The starting design was an 85-residue minibinder against human SET domain-containing protein 9 (SETD9), and it could not be placed on that target with confidence. All structures and effects on binding described here were computed rather than measured.

Target sequence: MPGRLLRGLWQRWRRYKYRFVPWIALNLSHNPRTLRYVPEESKDKVISDEDVLGTLLKVFQALFLNDFNKQSEILSMLPESVKSKYQDLLAVEHQGVKLLENRHQQQSTFKPEEILYKTLGFSVAQATSSLISAGKGVFVTKGLVPKGAVVSMYPGTVYQKYEPIFFQSIGNPFIFRCLDGVLIDGNDKGISKVVYRSCNGRDRLGPLKMSDSTWLTSEIHNPLAVGQYVNNCSNDRAANVCYQEFDVPAVFPIELKQYLPNIAYSYDKQSPLRCVVLVALRDINQGEELFSNYYTIVS

Starting binder, the first parent: KVRITIEGSGVDFKAQLKSTQIIDRASQIAESLGGEDFIEFRWSGKTLTVKITVEGLSEEDAERFAEQIRKIAEQLGVKVEVTIE

Modelled complex:
């Protein structure tokens, strides 16, 4: 018989009965964390969707241009309306290919975290948390994060409200539940990693990737894609970021989609891709760890 | 290219745990051989079908991978189909 803690999951079970069965069974132990969720008050957005979009486009454009020599194959496959944005850069690359081959490898690109700093005035990275037993956390490594800035993104495979999340839920503390029941699996290991990679391969258009898979590796290309390691606040550590949900608009530049750390589980093109950003609630100084306000459903 | 197909009850918890072990072992072995694995889940009623595709293996490594997976499945008592393309 399901207990009071499982009552909400039991109702979903009756409608979509295989979605949570292994999650419930494996999380009957006293301490598993399997769903992160935010309070209903989180419906109030700190910044507009236009501000989120503008920030992401600014960062992703800078990342794209930083690695432009490697992007020319991708651009060759795109419509002229997209290629025309880069025509001057493509012309310079063609004229300078021989001259730049020896020198370009030494100083052609900055690291992604340096691009983030140059673009937004701050950088973040994961490191060992200041909380005992928390494992990894996310820190402001350089600069100052102003109130209202997008500081991170929650990576992972996106599941619509009634899609099955079965093997991925086993022992997985990185499943984030959006306010409307959309789930994001931010686990960078095990079955979750393979599922994300499979969806990325399914949606790829030749060399052009429709999402970023490097957040699954030690060499991430989108330095914002560390949000799954932002730890929960406590009485001693007040939250300094909040989660804000964002749907990727249809007009999002196709050449920049390679930096989105999210991909839809199903190949249903009728729903926009859900992303979750972390937004600063106050100015955050260099060296500070990020903390958010979320709750965990205990099975 | 190697394809692994696991078919079984989607509601039998012990069968699901055994399938998870095969999925995890396949991913580990594929990675150690330099291959890249992909996974798909399909439901048909109460039956869950898991399809794993591994790419980037030589013919010798693909045969070795397939043999290892068949052995693990036998030890766990899980029926699998493994094909090399």
């Amino acid at each position: 018989m399901p207990g009071r803690l499982l009552r909400g999951l039991w109702q979903r079970w009756r409608r979509y009965k295989y979605r949570f069965v292994p999650w419930i069974a494996l999380n009957l132990s006293h301490n598993p964390r399997t769903l992160r969720y935010v309070p209903e008050e989180s419906k109030d957005k700190v910044i507009s969707d236009e501000d989120v979009l503008g920030t992401l486009l600014k960062v992703f454009q800078a990342l794209f241009l930083n690695d432009f020599n490697k992007q020319s194959e991708i651009l060759s496959m795109l419509p002229e309306s997209v290629k025309s944005k880069y025509q001057d850069l493509l012309a310079v690359e063609h004229q300078g290919v021989k001259l730049l081959e020896n020198r370009h490898q030494q100083q052609s690109t900055f690291k992604p975290e340096e691009i983030l700093y140059k673009t937004l005035g701050f950088s973040v990275a994961q490191a060992t948390s200041s909380l005992i037993s928390a494992g990894k956390g996310v820190f402001v490594t350089k600069g100052l994060v102003p109130k209202g800035a997008v500081v991170s993104m929650y990576p992972g495979t996106v599941y619509q409200k009634y899609e099955p999340i079965f093997f991925q839920s086993i022992g997985n503390p990185f499943i984030f539940r959006c306010l409307d029941g959309v789930l994001i699996d931010g686990n960078d290991k095990g079955i979750s990693k393979v599922v994300y990679r499979s969806c990325n391969g399914r949606d790829r258009l030749g060399p052009l990737k429709m999402s970023d898979s490097t957040w699954l590796t030690s060499e991430i290309h989108n330095p914002l894609a560390v949000g799954q390691y932002v730890n929960n606040c406590s009485n001693d550590r007040a939250a300094n970021v909040c989660y804000q949900e964002f749907d990727v608009p249809a007009v999002f530049p196709i050449e920049l989609k390679q930096y989105l750390p999210n991909i839809a589980y199903s190949y249903d093109k009728q729903s926009p891709l859900r992303c979750v950003v972390l937004v600063a609630l106050r100015d955050i100084n260099q060296g500070e760890e990020l903390f958010s306000n979320y709750y965990t459903i205990v099975s | 290219k190697v394809r692994i197909t696991i078919e079984g009850s989607g509601v039998d918890f012990k069968a699901q745990l055994k399938s998870t072990q095969i999925i995890d072992r396949a991913s580990q072995i594929a990675e150690s051989l330099g291959g890249e694995d992909f996974i798909e889940f399909r439901w048909s009623g109460k039956t869950l079908t898991v399809k794993i595709t591994v790419e980037g293996l030589s013919e010798e490594d693909a045969e070795r991978f397939a043999e290892q997976i068949r052995k693990i499945a036998e030890q766990l008592g899980v029926k699998v189909e493994v094909t090399i393309e």

## Gln16Thr, Phe38Asn and Lys46Trp

The mutant combining Gln16Thr, Phe38Asn and Lys46Trp was predicted to bind less tightly than the parent. The replacements lay in the binder's first helix, its second strand and a loop, respectively. Neither design had a reliable pose, so contacts could not explain the decline, and all three replacements were dropped.

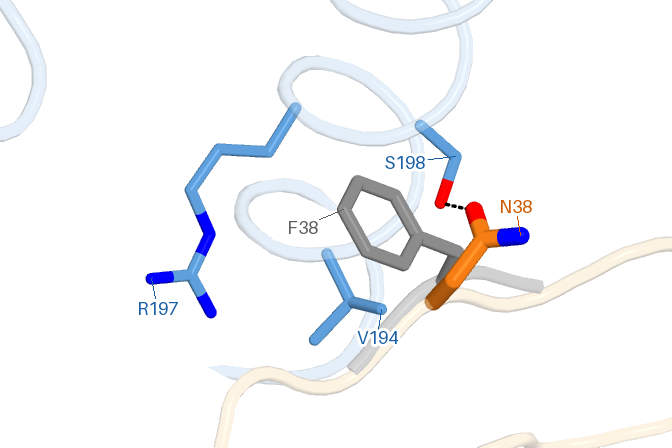
Phe38Asn, with the old side chain in gray, the new one in orange, and target Val194, Arg197 and Ser198 in blue. Throughout, dashed lines are the polar contacts of just the one model drawn; only those that persist from model to model count as bonds in the text.

## Gln16Leu, Thr20Ser and Phe41Ile

Next came Gln16Leu, Thr20Ser and Phe41Ile, and predicted affinity improved. The binder now took a defined position, with Leu16 and Ser20 from the first helix and Ile41 from the second strand gathered around target Phe167. Ile41 also made a backbone hydrogen bond to target Tyr265. Leucine and isoleucine are good nonpolar partners for an aromatic ring, although this mutant alone could not show which replacement mattered. It became the parent.

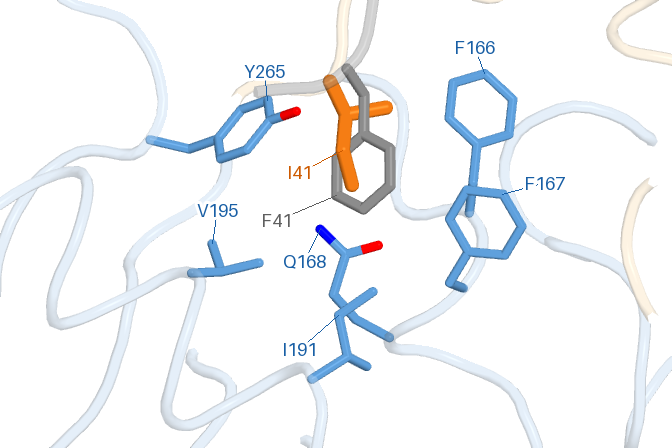
Phe41Ile, with target Phe166, Phe167, Gln168, Ile191, Val195 and Tyr265.

## Leu48Gln

According to the prediction, the Leu48Gln mutant bound worse than the parent. Leu48, on the binder's third strand, had rested against target Phe166 and Phe167, and with glutamine the placement became uncertain. A polar amide was probably a poor substitute for hydrocarbon beside two aromatic rings. Leucine stayed.

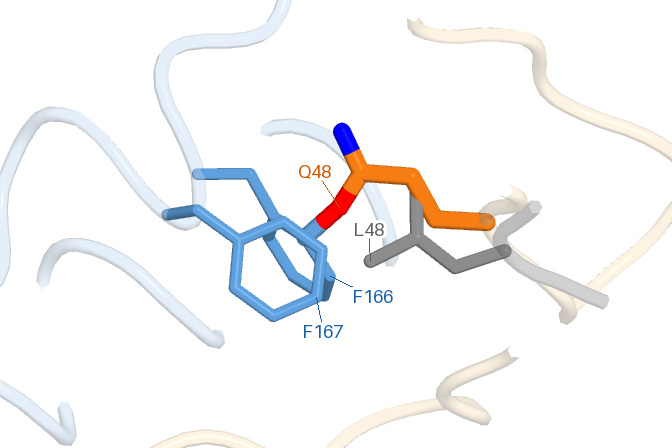
Leu48Gln, with target Phe166 and Phe167 and the old binder laid onto the new pose.

## Ser20Thr

With Ser20Thr, the binder was expected to hold the target far less firmly. Ser20 had sat against target Phe167, and restoring the starting threonine left no dependable pose, even with Leu16 and Ile41 present. This singled out serine as an important part of the earlier triple replacement, and it was kept. Threonine's extra methyl group may not have fitted between the helix and the ring.

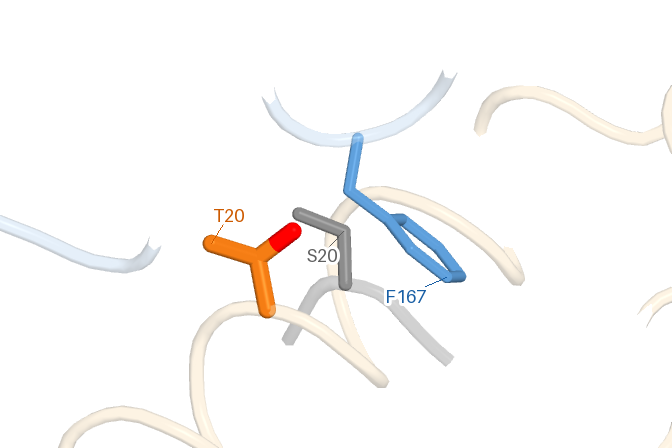
Ser20Thr, with target Phe167.

## Asp37Ser

The modelled complex with the Asp37Ser mutant was much weaker than the parent's. Asp37, on the binder's second strand, had touched target Val194 and made both a backbone hydrogen bond and a salt bridge with target Arg197. The mutant could not be placed reliably. Serine retains the backbone groups but has no charge, so loss of the salt bridge was a likely cause. Aspartate stayed.

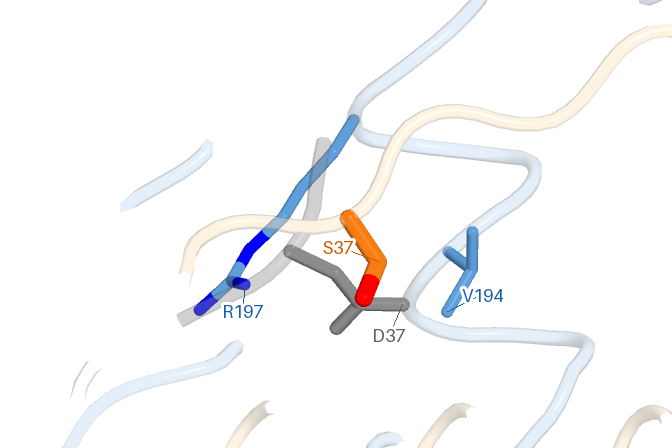
Asp37Ser, with target Val194 and Arg197.

## Glu36Met

Glu36Met followed, and computed affinity fell sharply. In the parent, Glu36 on the second strand lay against target Arg197 and formed a salt bridge with it. Methionine offered similar reach without the negative charge, which may explain why the mutant had no well-defined position. It was set aside.

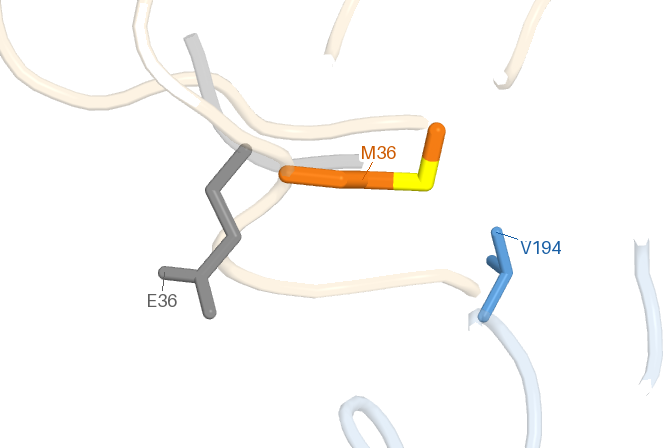
Glu36Met, with target Val194 and the old binder laid onto the new pose.

## Glu36Ser

The Glu36Ser mutant was predicted to bind far worse than the parent. Again the pose became uncertain. A small polar side chain had served no better than a long nonpolar one, suggesting that the carboxylate facing target Arg197 was the useful feature. Glutamate was retained.

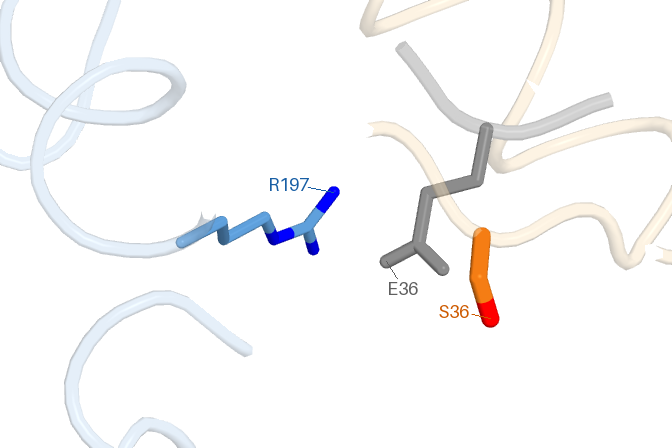
Glu36Ser, with target Arg197.

## Ser19Ile

With Ser19Ile, the binder's predicted hold on the target became much firmer. This position on the first helix touched target Phe167 both before and after, while binder Val50 lost its contact with that residue. The gain therefore seemed to come from improving an existing contact, since isoleucine can cover more of an aromatic ring with nonpolar surface than serine can. This mutant became the parent.

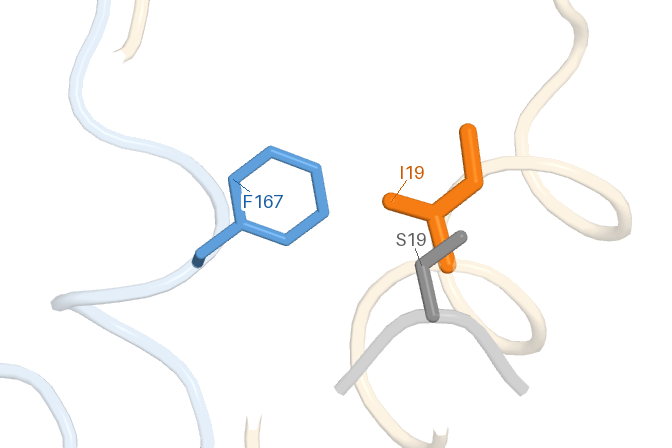
Ser19Ile, with target Phe167.

## Arg42Phe

The Arg42Phe mutant was computed to bind less tightly than the parent. Neither side chain at this second-strand position made a lasting contact with the target, so the effect was presumably indirect. Binder Leu16 lost its contact with target Phe166, and binder Ile41 lost its backbone hydrogen bond to target Tyr265. A new backbone hydrogen bond from binder Gly45 to target Tyr18, and the return of binder Val50 to target Phe167, apparently did not compensate. Arginine stayed.

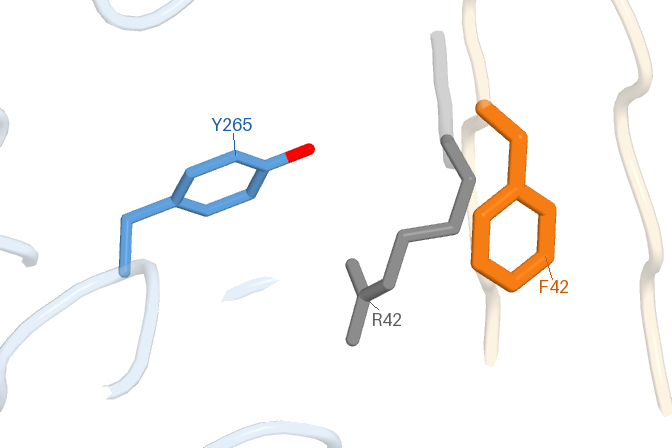
Arg42Phe, with target Tyr265.

## Ser27Asp

Ser27Asp came next, and predicted affinity stayed about the same. Ser27, on the binder's first helix, had only grazed target Val194, whereas aspartate leaned on that valine and formed a salt bridge with target Lys193. Binder Glu31 also paired with the lysine, and binder Trp43 and Lys46 reached target Pro22 and Tyr18, respectively. The added contacts brought no clear benefit, perhaps because stripping water from charged groups offset their attraction. The parent was unchanged.

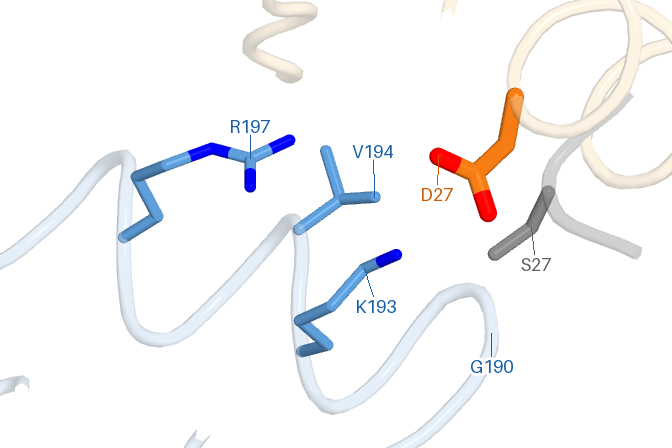
Ser27Asp, with target Gly190, Lys193, Val194 and Arg197.

## Ser27Gln

According to the prediction, the Ser27Gln mutant bound far worse than the parent. Glutamine touched target Gly190 and Val194 and made a hydrogen bond to the glycine's backbone. On the binder's second strand, however, Phe38 lost contact with target Arg197, and Ile39 with target Ile191. Accommodating the long polar side chain may have disturbed the strand's packing at a cost that one hydrogen bond could not repay. The replacement was dropped.

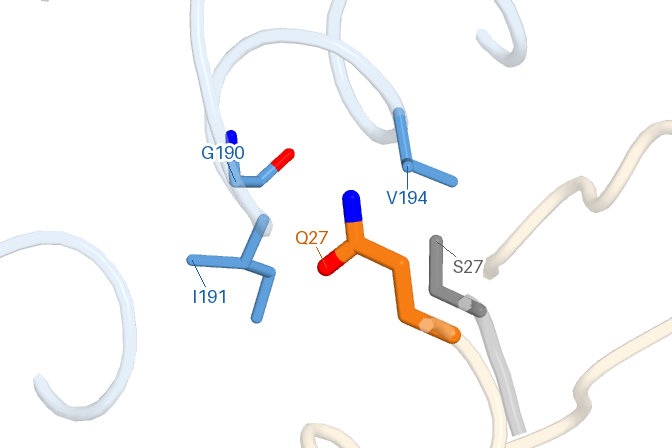
Ser27Gln, with target Gly190, Ile191 and Val194.

## Ser27Ile

With Ser27Ile, the binder was expected to hold the target more firmly. Where serine had scarcely reached target Val194, isoleucine nestled against target Gly190, Ile191 and Val194, although binder Glu36 no longer packed against target Arg197. Taken with the aspartate and glutamine results, this suggested that the patch rewarded nonpolar bulk rather than size alone. The mutant became the parent.

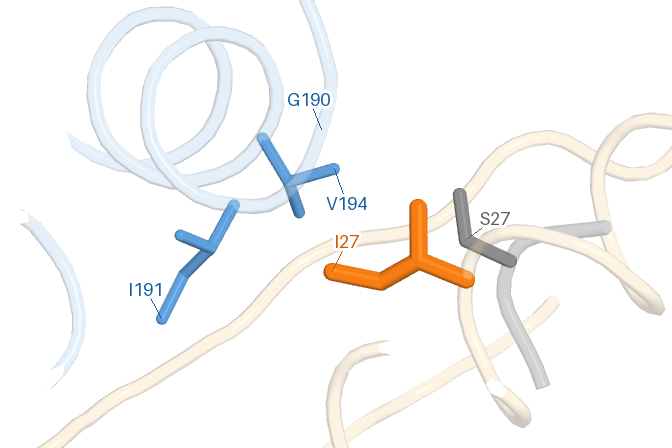
Ser27Ile, with target Gly190, Ile191 and Val194.

## Glu36Trp

The modelled complex with the Glu36Trp mutant was far weaker than the parent's, and its arrangement was uncertain. Binder Glu36 had only brushed target Arg197 in this parent, so direct contacts did not account for so large a loss. All three replacements at this position removed a negative charge, and a longer-range attraction to the arginine may have mattered. Glutamate stayed.

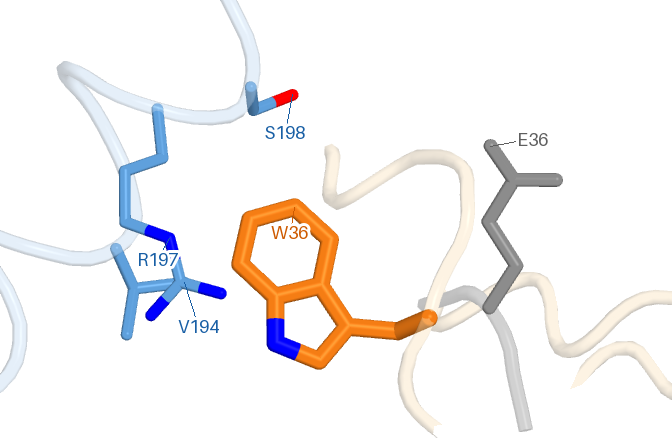
Glu36Trp, with target Val194, Arg197 and Ser198 and the old binder laid onto the new pose.

## Phe38Leu

Phe38Leu left computed affinity roughly unchanged. On the binder's second strand, phenylalanine had touched target Ser198, and leucine touched both that serine and target Arg197. Binder Glu31 gained a salt bridge with the arginine, while binder Phe13 exchanged target Trp13 for target Tyr16 and Phe20. An aromatic ring thus seemed dispensable at position 38, but leucine offered no clear advantage and was not carried forward.

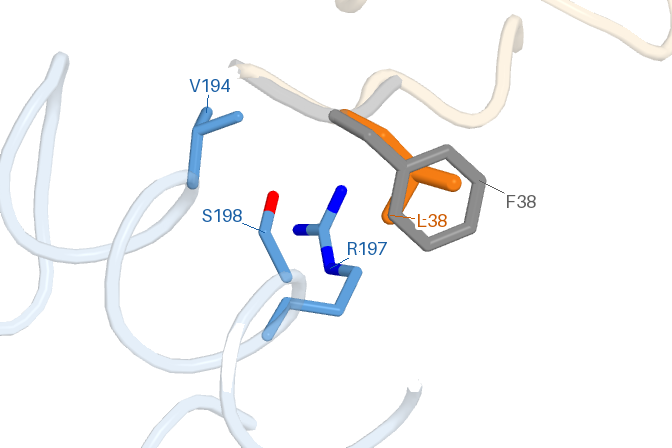
Phe38Leu, with target Val194, Arg197 and Ser198.

## The resulting design

The best design overall was the parent established by Ser27Ile, which also carried Gln16Leu, Ser19Ile, Thr20Ser and Phe41Ile. It was predicted to bind far better than the starting design, and its interface was modelled with confidence.

Final binder: KVRITIEGSGVDFKALLKISQIIDRAIQIAESLGGEDFIEIRWSGKTLTVKITVEGLSEEDAERFAEQIRKIAEQLGVKVEVTIE

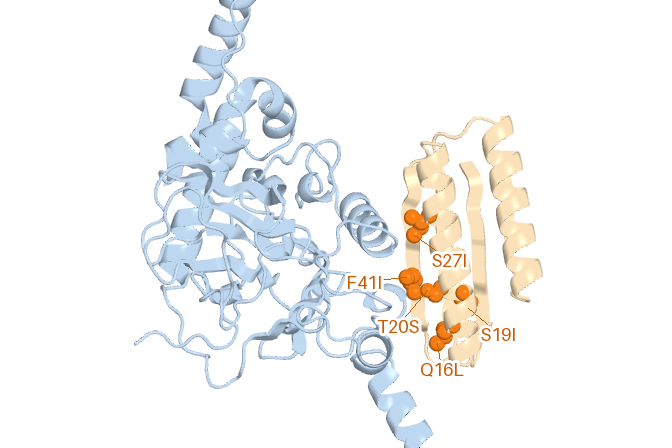
The whole final complex, with the target in pale blue, the binder in pale orange and the side chains that differ from the start as orange spheres.

The predictions favored a binder that surrounded target Phe167 with mostly aliphatic side chains, supplied by Leu16, Ile19, Ile23, Ile41 and Leu48, with a small serine at position 20. Around that cluster, binder Phe13 met target Trp13 and Phe166, and binder Trp43 met target Pro164. A second nonpolar patch, around target Ile191 and Val194, was covered by binder Ile27 and Ile39.

They also favored a second strand that made backbone hydrogen bonds from binder positions 37, 39 and 41 to target Arg197, Ser198 and Tyr265, with acidic side chains at 36 and 37 near the arginine. Binder position 38 accepted either phenylalanine or leucine. The changes to avoid in the binder, by these predictions, were removal of either acidic group, threonine at 20, glutamine at 27 or 48, and phenylalanine at 42.